Tuning a minibinder against an antirepressor domain protein

The target is a protein from a termite gut metagenome that contains an antirepressor C-terminal domain, and the sequence here may be just one domain of it. Its binding site is built mostly from strands and loops, mixing hydrophobic side chains with several arginines.

Target sequence: METGITLQQMDALKCAIGYRPYRVENGIHVSTRNWCGYRQEMPFWEDLVVKGYATKRLHRLFNETVYSLSESGIKYLENVLSVKIKIS

The starting design is a helical minibinder of 89 residues: MMTKEEKYKETIKLLEEMEKKEYKDEDEFFDDLAKAGKLFRAASDEDSLDEVMKILDEVLADPTNTKKAVRRIRKIAKRAFAKYLKENN

Predicted structure:
């Protein structure tokens, strides 16, 4: 089922939720965000959107394309990292 | 080129002015908010920025209670600035 994503895409998913290994307590990473913004659309994020791992929106205040992990993207990252991710 | 301290000061000044200003035009409000937000983003730590981003997203989706949103952001900016000064003293 799972198709390959690049290392760049994996790093992007981690970055968007502010993943830090030292923040994992009792198998849970509490993330204070779920977004990453760019001045233009980014092909590696667009591929994640097509695959269902991310969503996007235009943020008119900063004039940026903002990407966030979907529920599926969060579950994918949880599986890869062997942690539970709580977006607060 | 502004220092982080100057960016914090200007951010807080802009937000204080926005709290007192009566906006007739929603576009004028969002122009001022964008100016303050860009300055704060350039100076702020990650956690404080994440707090402000949530408020910015709320007000973009529902621009009622704009005064409350500005006040909330100002309080975060003042706290973040105080933390910055303590850590860089």
């Amino acid at each position: 089922m799972e198709t390959g994503i690049t290392l760049q895409q994996m790093d992007a998913l981690k970055c968007a939720i502010g993943y830090r290994p030292y923040r994992v307590e009792n198998g849970i990473h509490v993330s204070t965000r779920n977004w990453c913004g760019y001045r233009q659309e980014m092909p590696f994020w667009e591929d994640l959107v097509v695959k269902g791992y991310a969503t996007k929106r235009l943020h008119r205040l900063f004039n940026e394309t903002v990407y966030s992990l979907s529920e599926s993207g969060i579950k994918y990252l949880e599986n890869v990292l062997s942690v539970k991710i709580k977006i607060s | 080129m502004m220092t982080k301290e100057e960016k914090y000061k200007e951010t807080i000044k802009l937000l204080e002015e926005m709290e007192k200003k009566e906006y007739k035009d929603e576009d004028e409000f969002f122009d001022d908010l964008a100016k303050a937000g860009k300055l704060f983003r350039a100076a702020s730590d990650e956690d404080s920025l994440d707090e402000v981003m949530k408020i910015l997203d709320e007000v973009l989706a529902d621009p009622t209670n704009t005064k409350k949103a500005v006040r909330r952001i100002r309080k975060i900016a003042k706290r973040a600035f105080a933390k910055y000064l303590k850590e860089n003293n």

All structures and outcomes here are computed rather than measured, with each effect judged by comparing predicted interfaces.

The binder meets the target with its second and third helices. From helix 2, F30, L33 and A34 gather around target L61, while K38 and R41 lie against target F62. From helix 3, L49 and M53 touch target W35, and L56 and L60 meet the target segment from H59 to F62. Binder E46, D47 and D57 form salt bridges with target arginines. Each variant is made from, and compared with, the best design so far, called the current lead.

The first variant, L49F/L60E, is expected to enhance affinity. At binder position 49, leucine touches only target W35, whereas the larger phenylalanine also reaches F62. At position 60, glutamate keeps the leucine's contacts with target H59, R60 and L61, and adds hydrogen bonds to H59 and to the backbone of R60 and L61. A carboxylate is a natural partner for exposed backbone NH groups in a loop. Nearby, binder M53 trades target F62 for H59. Either swap could account for the gain, and both are carried forward.

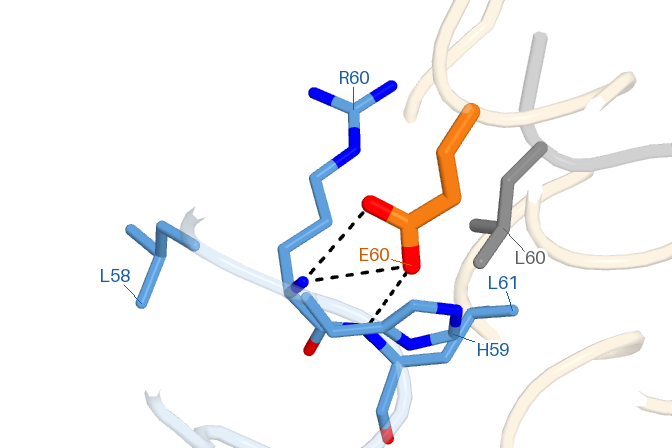
The L60E swap beside target L58, H59, R60 and L61, with the old side chain in gray, the new one in orange and target residues in blue. Each close-up shows one of several predicted models, with close polar atoms joined by dashes; the text goes by what most predictions agree on, which may be fewer bonds.

With R41Q/D57L, predicted binding is sharply reduced. In the current lead, binder R41 rests against target F62 and pairs with E64, while binder D57 pairs with target R57 and hydrogen-bonds to H59. Neither replacement can make a salt bridge, which is a plausible cause. However, the variant cannot be placed reliably on the target, so its contacts are unknown. Both swaps are dropped.

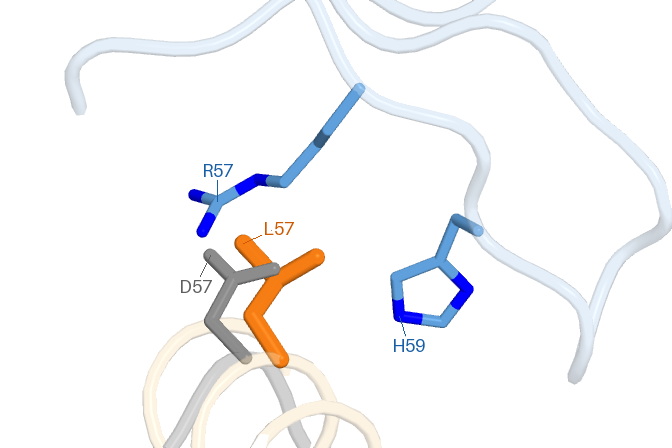
Binder swap D57L with target R57 and H59.

K54S/E60H is predicted to be very harmful. Binder K54 donates a hydrogen bond to the backbone of target S88, which a short serine would probably not reach. Histidine at position 60 lacks the charge and shape of the glutamate that holds the target loop. These are inferences from the current lead, since the variant yields no trustworthy arrangement, and the blame cannot be divided. The lead stays as it is.

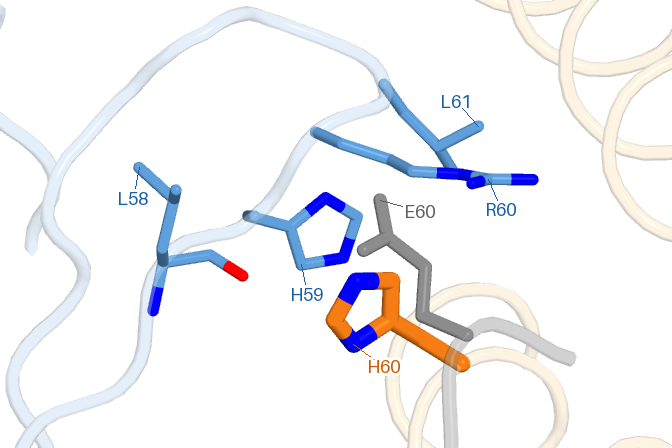
Binder swap E60H next to the target segment from L58 to L61.

E46A/L56I is expected to reduce affinity greatly. Alanine removes the carboxylate through which binder E46 pairs with target R33. Binder L56 nestles against target H59, L61 and F62, and isoleucine, though equally hydrophobic, branches closer to the backbone and is less favorable in a helix. Either change might be responsible, but the modelled complex is too uncertain to tell. Neither is kept.

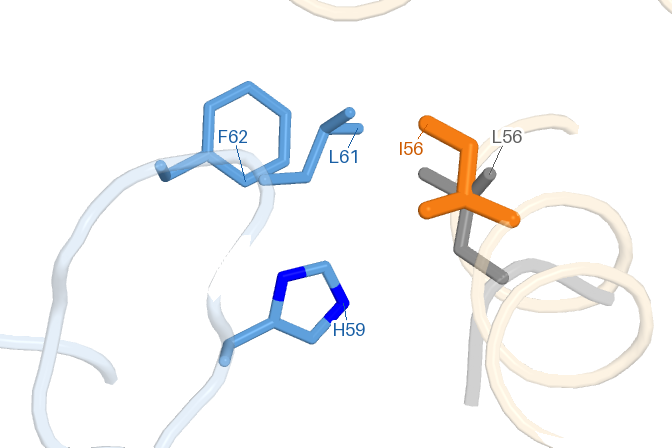
Target H59, L61 and F62 around the binder's L56I swap.

D27E/F49Y leaves predicted binding essentially unchanged. Binder position 27 makes no lasting contact with either acid in place. Tyrosine at 49 stays against target W35 but loses F62, as do binder R41 and L56. This suggests that some contact with F62 can be spared while an aromatic ring still meets W35. With nothing gained, the current lead retains D27 and F49.

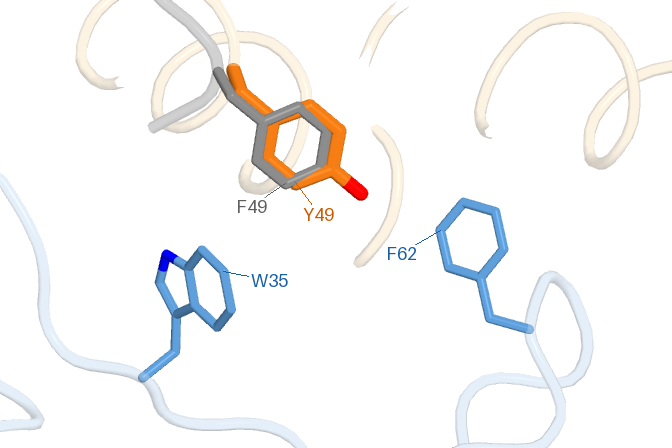
Binder swap F49Y with target W35 and F62.

Predicted binding is improved by L14I/D50N. Binder position 14, in helix 1, has no consistent contact with the target before or after. Binder D50 lies against target R33, forms a salt bridge with it and hydrogen-bonds to W35. Asparagine gives up the salt bridge but keeps the other contacts, and it also touches and hydrogen-bonds to target T32. An amide can both donate and accept hydrogen bonds, which may suit this spot better than a charge. D50N is thus the likelier contributor, although it is not tested alone. Both swaps join the current lead.

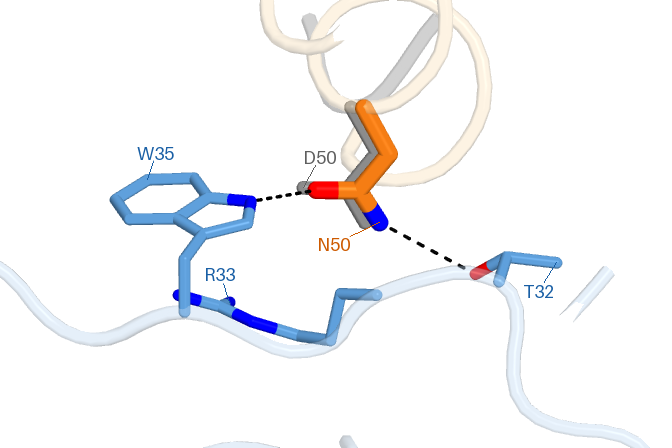
Binder swap D50N among target T32, R33 and W35.

The single swap E60Q is predicted to be harmful. Binder E60 hydrogen-bonds to the backbone of target R60 and L61. Glutamine bonds to the backbone of L58 and R60 instead and loses touch with L61, while binder L56 picks up a contact with target H59. As the two side chains are nearly the same size, the loss points to chemistry: this loop appears to prefer a charged group with two acceptor oxygens. E60 stays.

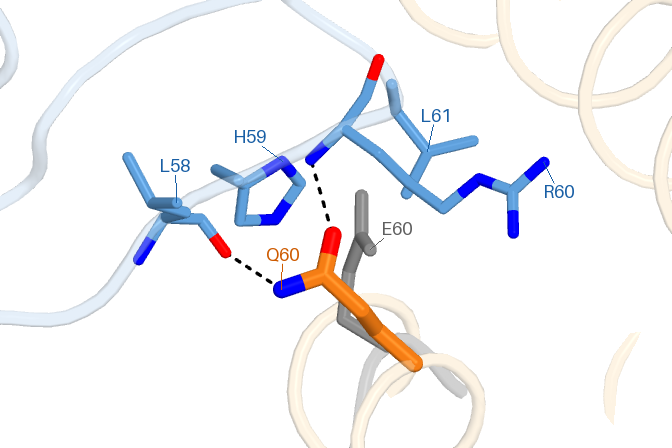
Binder swap E60Q alongside target L58, H59, R60 and L61.

The single swap M53F is predicted to be helpful. Methionine at binder position 53 sits among target W35, H59 and V66, and phenylalanine has the same neighbors. The only added contact is that binder D57 now leans on target H59. The broad, rigid ring probably fills the space more snugly than a flexible chain, showing how fit can matter even when the partners stay the same. F53 becomes part of the current lead.

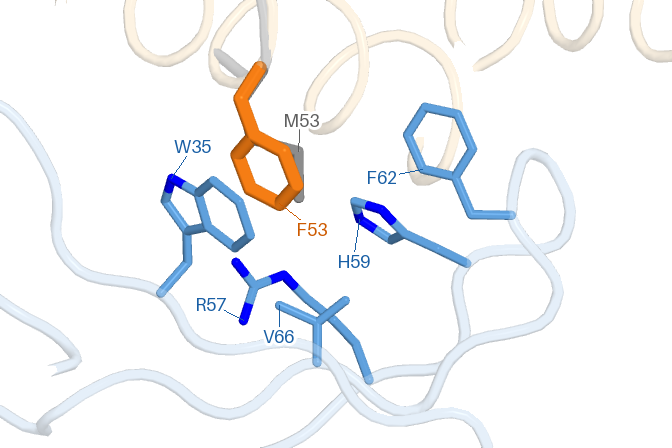
Binder swap M53F with target W35, R57, H59, F62 and V66.

F49M is expected to reduce affinity. Binder F49 spans target W35 and F62, but methionine reaches only F62, and binder D47 also stops pressing against target T32. Compare the earlier tyrosine, which keeps W35, loses F62 and is tolerated. Together they suggest that W35 is the more important partner for this position. The current lead keeps its phenylalanine.

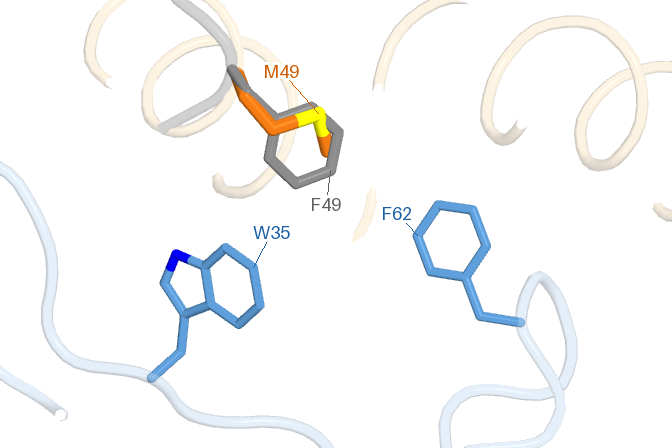
Target W35 and F62 beside the binder's F49M swap.

F30L/G37A is predicted to be harmless, though it brings no benefit. Binder F30 touches target R60 and L61, while the smaller leucine retains only L61. Binder G37 just grazes target F62, and alanine's methyl group makes fuller contact. A small loss and a small gain may cancel, or both may be unimportant. The pair is not adopted.

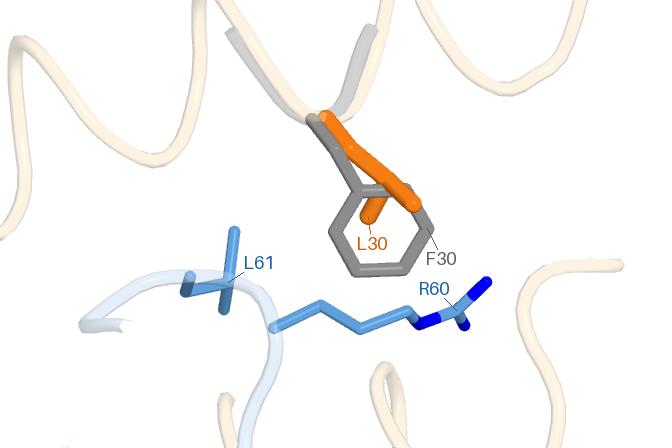
Binder swap F30L with target R60 and L61.

With E5K/K68E, predicted binding is about the same. These swaps reverse charges in binder helices 1 and 4, where neither the old nor the new side chains engage the target consistently. Charge at these positions seems to matter little, and the current lead is retained.

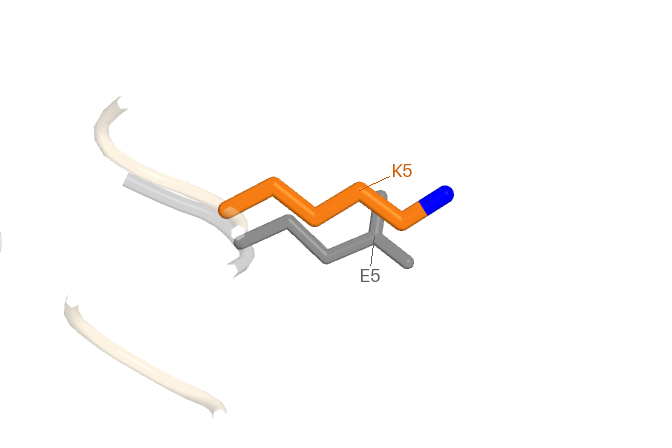
Binder swap E5K, with no target residue near enough to be drawn.

G37A on its own is expected to have little effect on affinity. The binder's new methyl group again meets target F62, which glycine only brushes, so an added contact need not bring an advantage. The result also suggests that F30L was close to neutral in the earlier pair. G37 remains in the current lead.

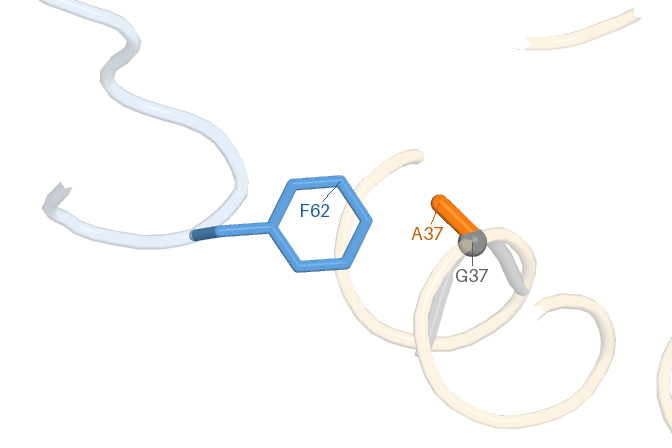
Binder swap G37A next to target F62.

D27E/E60Q is predicted to be severely harmful. Binder D27 has a glancing contact with target R60 that glutamate does not maintain. Q60 this time keeps the hydrogen bonds to the backbone of target R60 and L61, but again fails to rest against L61. Binder D57 loses its hold on target H59, while binder F53 gains target F62. Backbone hydrogen bonds alone therefore seem insufficient at position 60, and charge or precise fit may also count. E60Q is already unfavorable alone, but the contacts do not settle why this pair fares worse still. It is discarded.

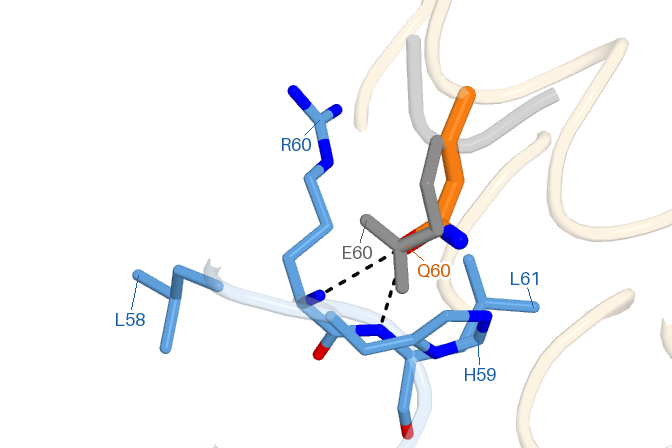
Target L58, H59, R60 and L61 around the binder's E60Q swap.

Predicted binding is effectively unchanged by D25S/R74K. Binder position 25 lies in a loop and position 74 in helix 4, and neither has a stable target partner before or after the swap. That fits the neutral outcome, and the current lead stands.

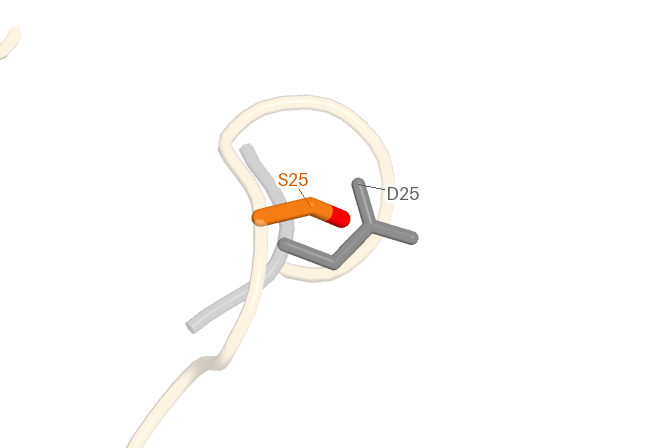
Binder swap D25S, with no target residue close enough to show.

N50D/E60L, which restores two starting residues, is expected to reduce affinity substantially. Binder D50 regains its salt bridge with target R33 but gives up T32. Binder L60 touches target H59 and L61, yet its side chain cannot hydrogen-bond to the loop. Target R60 also loses its contacts with binder E26 and F30, and binder D47 loses its hydrogen bond to target T32. A new contact between binder F53 and target F62 does not compensate. The result supports keeping N50 and E60, without separating their contributions.

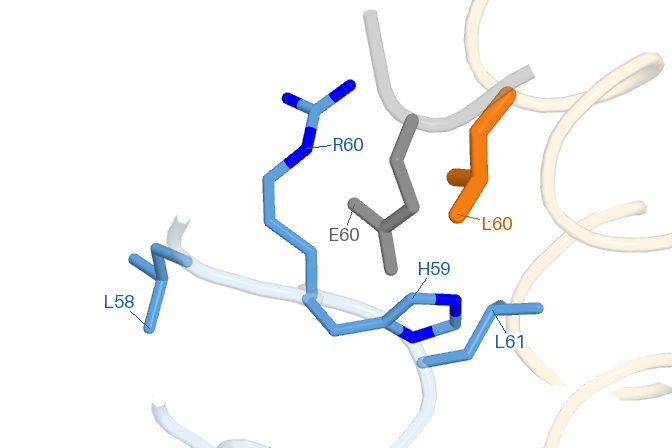
Binder swap E60L beside target L58, H59, R60 and L61.

For F30I/N50S, predicted binding is reduced. Isoleucine at binder position 30 preserves the contacts with target R60 and L61. Serine at 50 only skims target T32, R33 and W35 and makes none of asparagine's hydrogen bonds, though binder E46 now lies against R33. Serine's short reach is the more likely cause, but a cost from isoleucine cannot be excluded. Neither swap is carried forward.

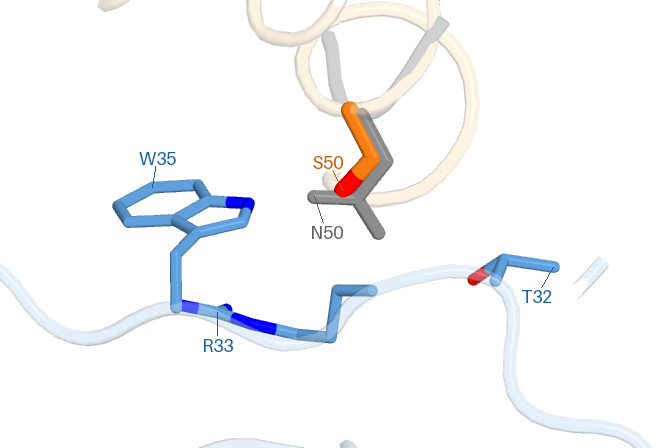
Binder swap N50S with target T32, R33 and W35.

A82K is predicted to be harmless. Neither alanine nor lysine at this position in binder helix 4 makes a persistent contact with the target, so the added charge has no evident partner there. It offers no gain and is left out.

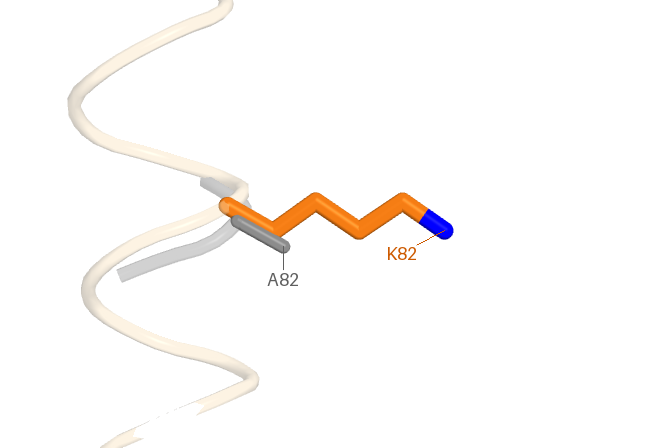
Binder swap A82K, with no target residue in drawing range.

The best design overall is the lead established by M53F, which carries L14I/L49F/D50N/M53F/L60E. Its predicted binding is greatly improved over the starting design, and its interface is modelled with confidence.

Final sequence: MMTKEEKYKETIKILEEMEKKEYKDEDEFFDDLAKAGKLFRAASDEDSFNEVFKILDEVEADPTNTKKAVRRIRKIAKRAFAKYLKENN

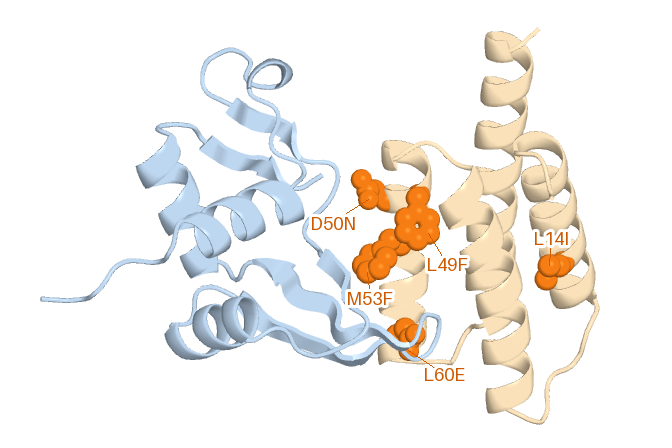
The whole final complex, with the target in pale blue, the binder in pale orange and the side chains that differ from the start as orange spheres.

Against this target, the predictions favor a binder whose helix 3 combines aromatic side chains with well-placed polar groups. Phenylalanine suits position 53, among target W35, H59 and V66. Position 49 does well with a ring against target W35, either phenylalanine or, apparently, tyrosine. Methionine is less favorable at both. Position 60 favors glutamate, which engages the backbone of target R60 and L61, and every variant replacing it with glutamine, histidine or leucine fares worse. Position 50 appears to favor asparagine, linking target T32 and W35, although that evidence comes from paired swaps.

Around these positions, the predictions favor keeping binder L56 against target L61 and F62, along with the salt bridges from binder R41, E46 and D57 to target E64, R33 and R57, respectively. Here too the swaps come only in pairs, so no one residue is shown to be essential. Binder positions 30 and 37 tolerate leucine and alanine, and variants confined to positions off the interface make little difference. The changes to avoid are those that remove the interface's charged partners, pull away from target W35 or loosen the hold on the target segment from H59 to L61.